Researcher: The target is a DinB-like domain-containing protein from Chloroflexota: MPASDDTATIKAKLNDERAKLLESFANLPREAMLKPFGDAGWTIKDLLAHVAMAESVNVKFAKMMVTRETPVQLKELAADYPDFPGEFELDKFNAWMTERWRAKSLDEILAALNATRADTLAWLDMLTPEQLERSGAHAVWGDQSVRQMLRILVIHDKFHRGDIEKRKA

The starting nanobody, numbered sequentially: QVQLQESGGGLVQAGGSLRLSCAASGSNIGEGLFGWYRQAPGKEREFVAAIIDEEILYYADSVKGRFTISRDNAKNTVYLQMNSLKPEDTAVYYCAVFRFPFIFPFYWGQGTQVTVSS

Co-folded model of the target and the binder:
């Protein structure tokens, strides 16, 4: 139950759940990817945009934990998003990022899924066990280690695969 | 919309136990990450515990070994078992759910008061 996985184990879980996620929509026609469902009107494209965006943001935060000599706070992400208007506030940042990612085309989102995951895996290959334990202060979750942030990506793929599977049923 | 309702709070003597419940409607709790938070008078809301799936559990250091988060998918309910309660555990306890696609909580319960007397 504790997230004690080493980098090899985390990488294996990332690959396995990503393969299952990709398989869940591999045979859907483009129109099905763009059809709204549920009360919020999200499409499968919107779910995938969210998956890619969440990975990009979480990995940037985790990279800050590794490169900084002092503990980092989530609000320091503002330095990586200079186009974000005003002072960093987590709800406003999330809304801003979500709309930017949902505005992308399906092809752009599919490319981004692959690119963000490739970046994550390449970075994971460079991490030491000590770096996995580096931490940062999350506004909601309290202190989070790099290890914990990476494990969340595995579960995130799994949950959204579940969303896609329910839509197909 | 997801709606969360906490229950099980009350007054208890130090060393005692309480079990909080969080009943969810409008969402399957197995599809989200659920957390417990608390806010003492004059303090900011703080993280207590979270459950992503039955295998991934997080606890604040101040409650490790004393509190246990769990879920019952059949009842669409998340629980917080609080043992060995201390006066510093006195707070309003809030249940929250983190909907994927979002990184942080978007739905909160109304809270339940826990008061631990010495």
């Amino acid at each position: 139950m504790p997230a004690s996985d080493d980098t090899a184990t985390i990488k294996a879980k990332l690959n396995d759940e990503r393969a299952k996620l990709l398989e869940s929509f591999a045979n859907l026609p483009r129109e099905a990817m763009l059809k709204p469902f549920g009360d919020a009107g999200w499409t499968i494209k919107d779910l995938l945009a969210h998956v890619a965006m969440a990975e990009s943001v979480n990995v940037k935060f985790a990279k800050m934990m590794v490169t900084r000599e002092t503990p980092v706070q989530l609000k320091e992400l503002a330095a990586d998003y200079p186009d974000f208007p005003g002072e960093f506030e987590l709800d406003k940042f999330n809304a801003w990022m979500t709309e930017r990612w949902r505005a992308k085309s399906l092809d752009e989102i599919l490319a981004a899924l692959n690119a963000t995951r490739a970046d994550t895996l390449a970075w994971l290959d460079m991490l030491t066990p000590e770096q996995l334990e580096r931490s940062g202060a999350h506004a909601v979750w309290g202190d989070q280690s790099v290890r914990q942030m990476l494990r969340i990506l595995v579960i995130h793929d799994k949950f959204h695969r579940g969303d896609i599977e329910k839509r197909k049923a | 919309q997801v709606q969360l309702q906490e229950s099980g709070g009350g007054l208890v003597q130090a060393g005692g136990s309480l079990r909080l419940s969080c009943a969810a409607s409008g969402s399957n709790i197995g599809e989200g990450l659920f957390g417990w938070y608390r806010q003492a008078p004059g303090k900011e809301r703080e993280f207590v515990a979270a459950i992503i799936d039955e295998e991934i559990l997080y606890y604040a250091d101040s409650v490790k070994g004393r509190f246990t988060i769990s879920r019952d998918n059949a009842k669409n309910t998340v629980y917080l078992q609080m043992n060995s309660l201390k006066p510093e555990d006195t707070a309003v306890y809030y249940c929250a759910v983190f909907r994927f696609p979002f990184i942080f909580p978007f739905y909160w319960g109304q809270g339940t008061q826990v008061t631990v007397s010495s």

Modeller: All structures and binding outcomes here are computed predictions, not measurements.

Researcher: What about D53N with F102Y? In CDR2, Asp53 forms a salt bridge with target Lys158; in CDR3, Phe102 grazes target Trp42, His50 and Thr98.

Modeller: The pair is predicted to impair binding. The variant cannot be placed reliably on the target, so contacts offer no explanation.

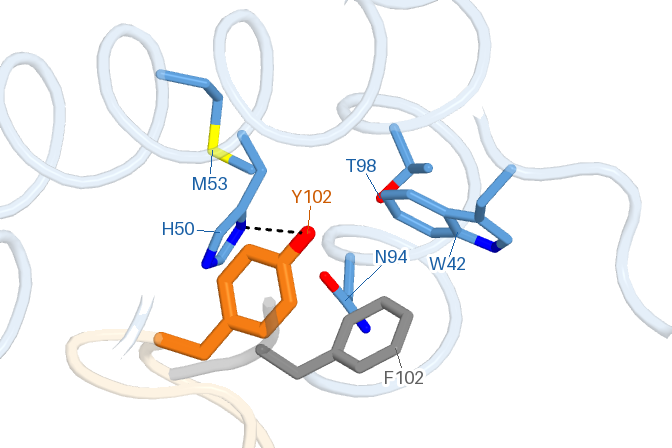
F102Y near target Trp42, His50 and Thr98, with the old side chain gray, the new orange and target residues blue. Dashes in these pictures mark polar contacts in a single prediction; only those that persist from model to model count as bonds in the text.

Researcher: And Y58L? Tyr58, in CDR2, rests against target Gln148.

Modeller: The modelled interface improves greatly, making this the parent. Leu58 meets target Trp141, Gln144, Gln148 and Ile152, while binder Ile52 and Ile56 also reach Ile152. A compact, branched hydrophobe probably fits here better than a long ring.

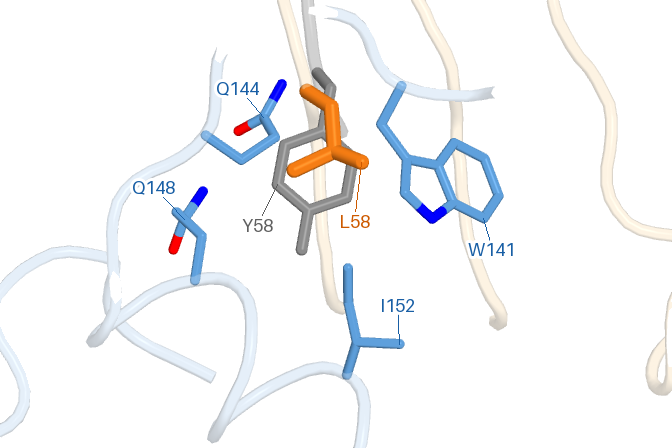
Y58L with target Trp141, Gln144, Gln148 and Ile152.

Researcher: What if L58M replaces the leucine touching those residues?

Modeller: It is predicted to bind more weakly. Met58 keeps target Trp141 and Ile152 but loses both glutamines, and binder Ile52 and Ile56 leave Ile152. Shape seems to matter beyond hydrophobicity.

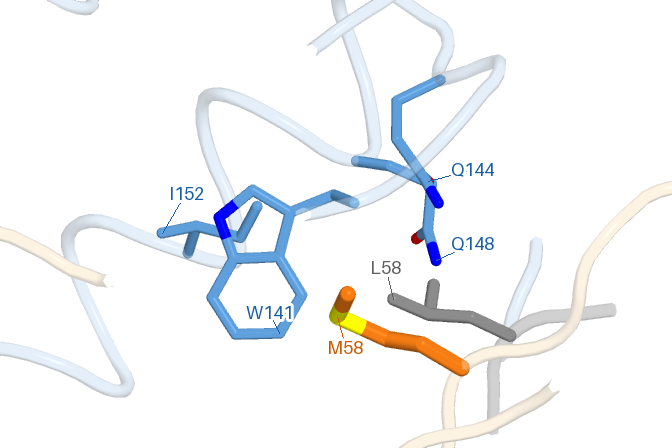
L58M with target Trp141, Gln144, Gln148 and Ile152.

Researcher: Y59S? Tyr59, in CDR2, only brushes target Gln144.

Modeller: The calculation disfavors it. Ser59 brushes the same residue, and binder Ile56 loses target Ile152. The tyrosine may support the loop, though the contacts explain little.

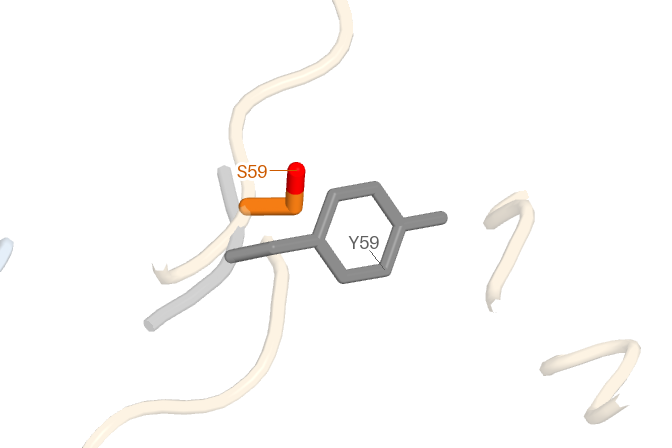
Y59S, with no target residue close enough to draw.

Researcher: How about I52V with F102L? Ile52, in CDR2, touches target Ile152 and Ile155; Phe102 now skims target Leu90 and Asn94.

Modeller: Predicted binding is about unchanged, so the parent stays. Val52 trades target Ile152 for Trp141, and Leu102 remains peripheral. Similar hydrophobic contact may explain the tolerance.

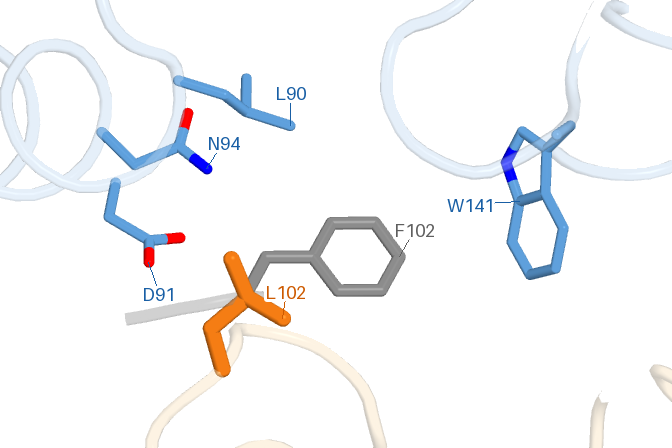
F102L near target Leu90, Asp91, Asn94 and Trp141.

Researcher: Y59W with F100L? Tyr59 grazes target Gln144, and Phe100, in CDR3, lies against target Ile152, His156 and Phe159.

Modeller: The modelled interface deteriorates. Trp59 still only grazes Gln144, Leu100 retains just Phe159, and binder Ile56 loses Ile152. Either substitution could be responsible.

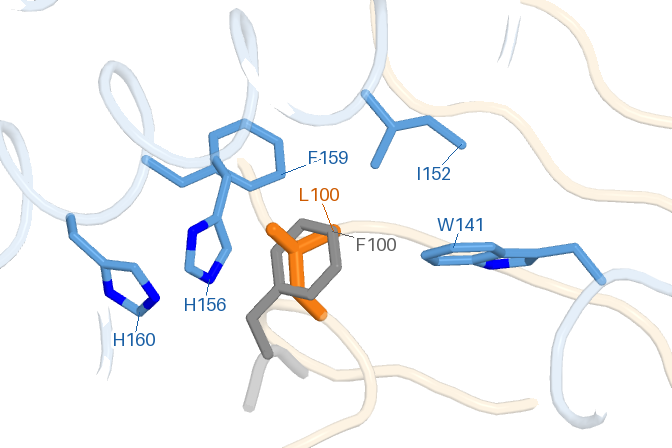
F100L with target Ile152, His156 and Phe159.

Researcher: What does F100A do, removing that ring's contacts?

Modeller: The calculation shows little difference, and the parent is kept. The pose shifts: Ala100 makes scant contact, but binder Pro101 meets target His156 and Phe159 and gains a backbone hydrogen bond to Trp141. That may compensate for the ring.

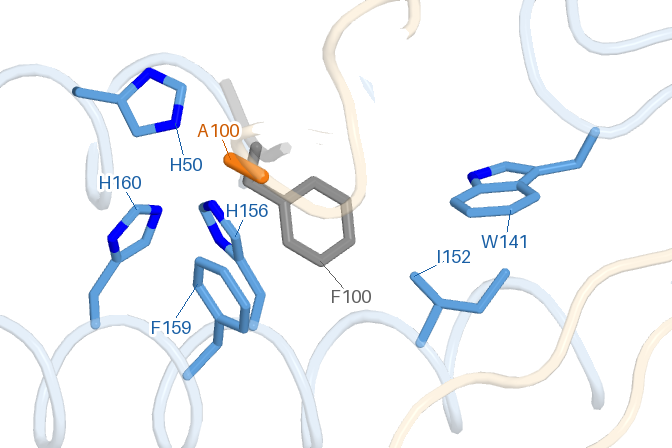
F100A near target His156, Phe159 and His160.

Researcher: A50F? Ala50, in CDR2, sits against target Trp141.

Modeller: This variant is predicted to bind worse. Phe50 still touches Trp141, while binder Ile56 loses target Ile152. The larger ring may crowd the site.

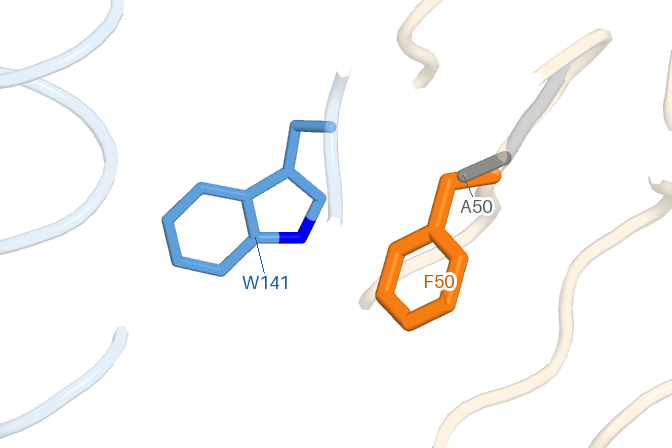
A50F beside target Trp141.

Researcher: And F98V with F102Y? Phe98, in CDR3, contacts target Val140 and Trp141; Phe102 skims target Leu90 and Asn94.

Modeller: Predicted binding holds about level, so neither is adopted. Val98 has no stable contact, whereas Tyr102 meets target His50, Ala54 and Asn94 and hydrogen-bonds to Asn58. Loss and gain may cancel.

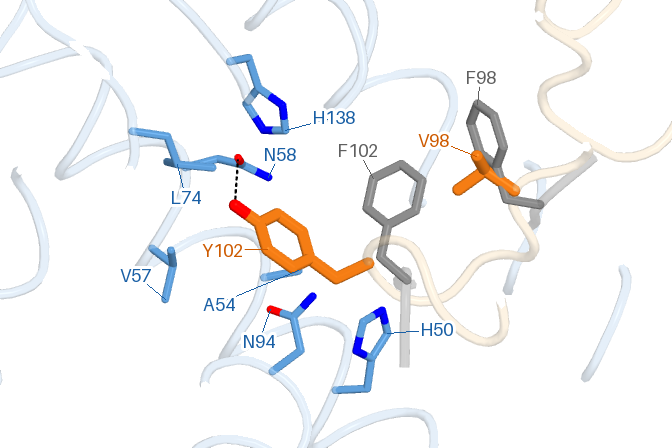
F102Y and F98V near target His50, Ala54, Asn58 and Asn94, with the old binder overlaid on the new pose.

Researcher: F100D? The parent's Phe100 still touches target Ile152, His156 and Phe159.

Modeller: It is favored by the calculation and becomes the parent. The pose shifts, and Asp100 hydrogen-bonds to target His50, His156 and His160. Binder Pro101 gains its backbone bond to Trp141, as with alanine, so the histidine bonds probably supply the advantage.

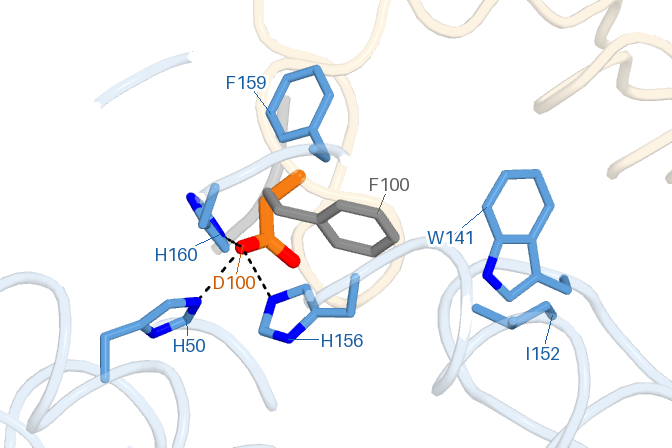
F100D with target His50, His156 and His160.

Researcher: What about I52F with I56F, both in CDR2? Ile52 now touches target Trp141 and Ile152, and Ile56 touches target Arg151 and Ile155.

Modeller: Together they are predicted to bind more tightly, and both carry forward. Phe52 covers target Ile155, Lys158 and Phe159; Phe56 covers Arg151, Ile152 and Ile155. Binder Leu57 adds a backbone hydrogen bond to Arg151. The rings likely cover this helix more fully, though their contributions cannot be separated.

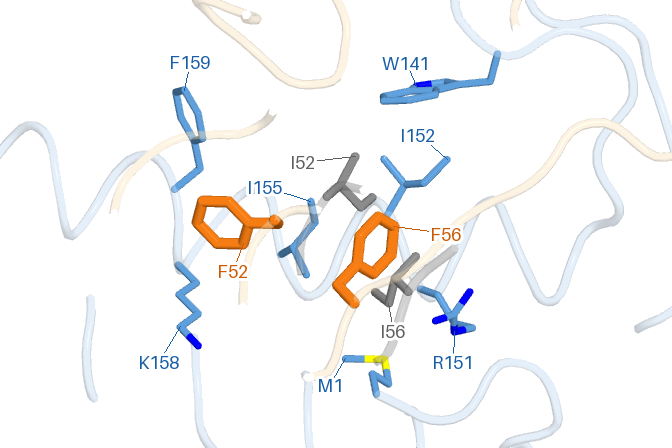
I52F and I56F with target Arg151, Ile152, Ile155, Lys158 and Phe159.

Researcher: I103V? Ile103, in CDR3, lightly touches target His50, Asp91, Asn94 and Val140.

Modeller: The modelled interface is essentially unchanged, as is the parent. Val103 is also marginal, so the missing carbon probably matters little.

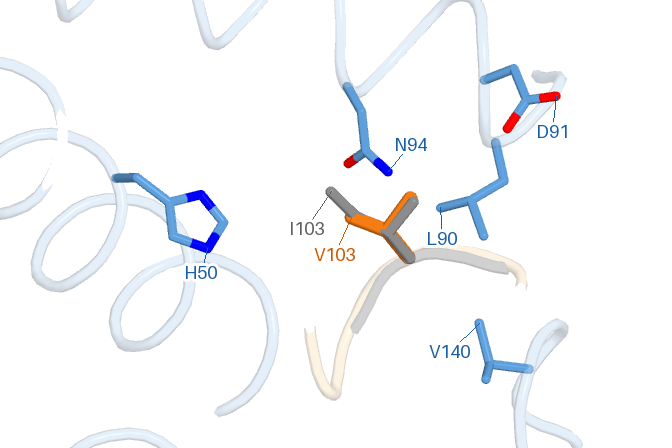
I103V near target Asn94 and Val140.

Researcher: P101Q? Pro101, in CDR3, nestles against target Ile155, His156 and Phe159, with its backbone bonded to Trp141.

Modeller: That is predicted to impair binding. The pose moves, Gln101 meets target Trp42 instead, and binder Asp100 loses its hydrogen bond to target His50. Proline's rigidity may hold the loop in place.

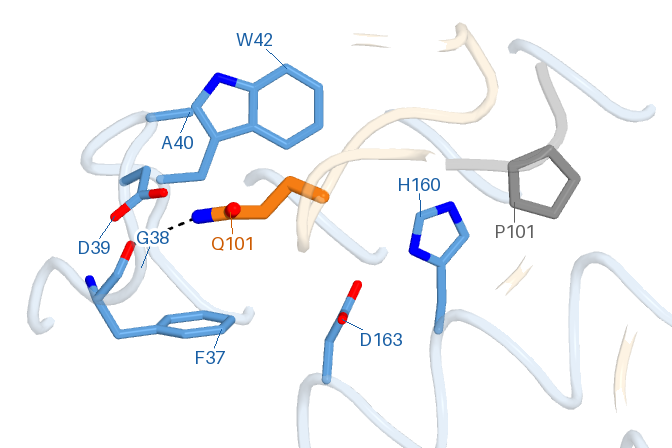
P101Q near target Trp42, His160 and Asp163, with the old binder overlaid on the new pose.

Researcher: F56E with F102Y? Phe56 covers target Arg151, Ile152 and Ile155; Phe102 now lies against target Asn58, Ile152, Leu153 and His156.

Modeller: The variant is predicted to bind far more weakly. Glu56 touches target Ile155 and Lys158 without a salt bridge, and Tyr102 moves to Asn94 and Thr98. Both leave Ile152, so lost hydrophobic burial is plausible, with blame unresolved.

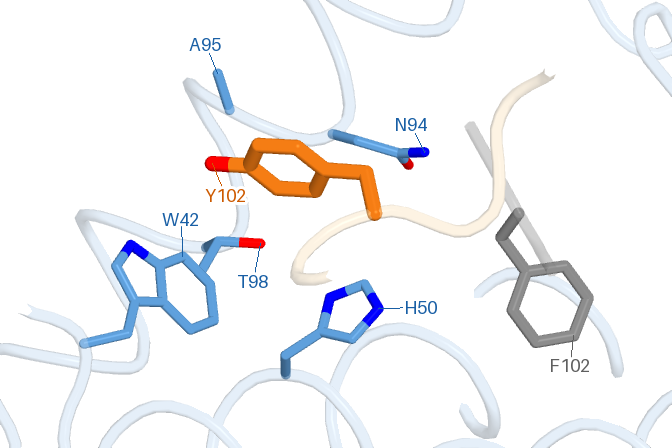
F102Y near target Asn94 and Thr98, with the old binder overlaid on the new pose.

Researcher: D53E with D100N? Asp53 pairs with target Lys158, and Asp100 bonds to target His50, His156 and His160.

Modeller: The calculation rates it about equal, leaving the parent in place. Glu53 keeps the salt bridge, and Asn100 still bonds to His50 and His160. Hydrogen bonding may matter more than charge at position 100.

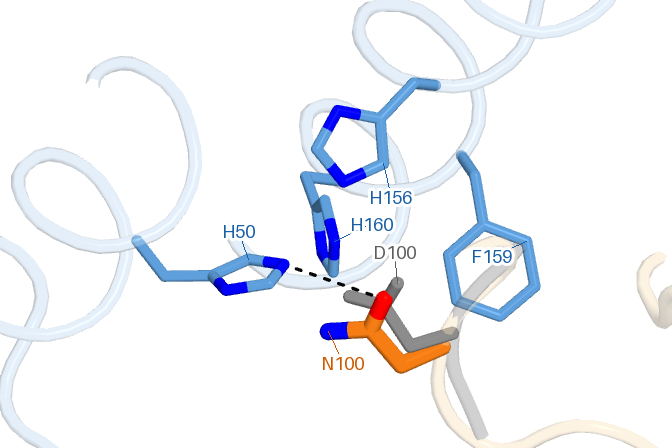
D100N with target His50, His156 and His160.

Researcher: F98Y with F104Y? Phe98 touches target Val140 and Trp141; Phe104, in CDR3, touches target Leu90, Ala139 and Val140.

Modeller: No appreciable change is predicted, and neither is retained. Both tyrosines keep those contacts, and their hydroxyls apparently add little.

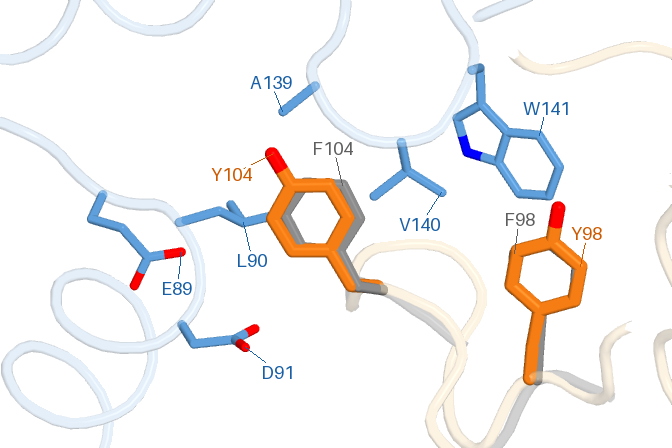
F104Y and F98Y with target Leu90, Ala139, Val140 and Trp141.

Researcher: D53Y with F102Q? Asp53 bridges to target Lys158, and Phe102 contacts target Asn58, Ile152, Leu153 and His156.

Modeller: This pair is disfavored by the calculation. Tyr53 touches target Ile155 and Lys158 without the charge pairing, Gln102 keeps only Ile152, and binder Phe52 loses Lys158 and Phe159. Any of these losses could contribute.

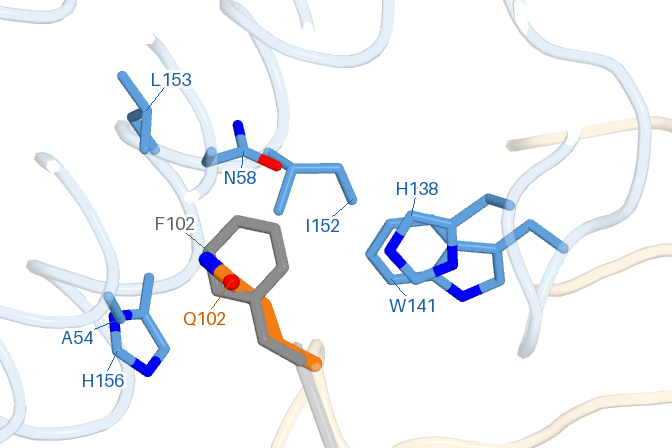
F102Q with target Asn58, Ile152, Leu153 and His156.

Researcher: Which design is best overall?

Modeller: The one carrying Y58L, F100D, I52F and I56F, with a confident modelled interface and far better predicted binding than the start: QVQLQESGGGLVQAGGSLRLSCAASGSNIGEGLFGWYRQAPGKEREFVAAIFDEEFLLYADSVKGRFTISRDNAKNTVYLQMNSLKPEDTAVYYCAVFRDPFIFPFYWGQGTQVTVSS

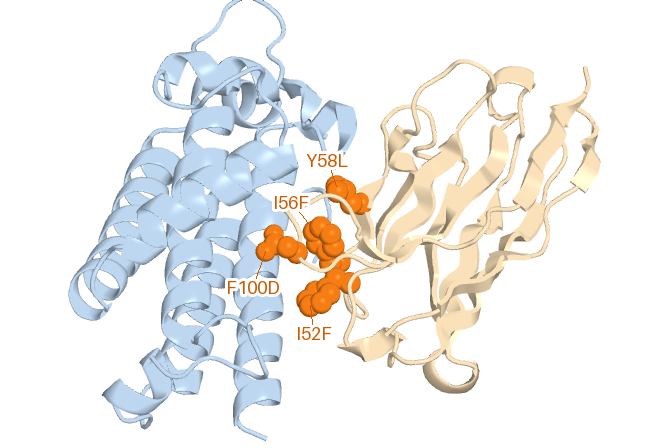
The final complex, target pale blue and binder pale orange, with side chains that differ from the start as orange spheres.

Researcher: What does this target want from a binder?

Modeller: The predictions favor hydrophobic cover over target Trp141 and the helix from Gln148 to Phe159: leucine at binder position 58, phenylalanines at 52 and 56, and a small alanine at 50. They favor a hydrogen-bonding residue such as aspartate at 100, facing the target's histidines, followed by proline at 101. The best model also keeps an acid at 53 opposite target Lys158, phenylalanine at 102, and aromatic rings at 98 and 104 around target Val140.

The predictions argue against tyrosine or methionine at 58, bulk at 50, serine at 59 and glutamine at 101. Glutamate at 56, loss of the acid at 53 and polar replacements at 102 also look risky, though that evidence comes only from paired substitutions.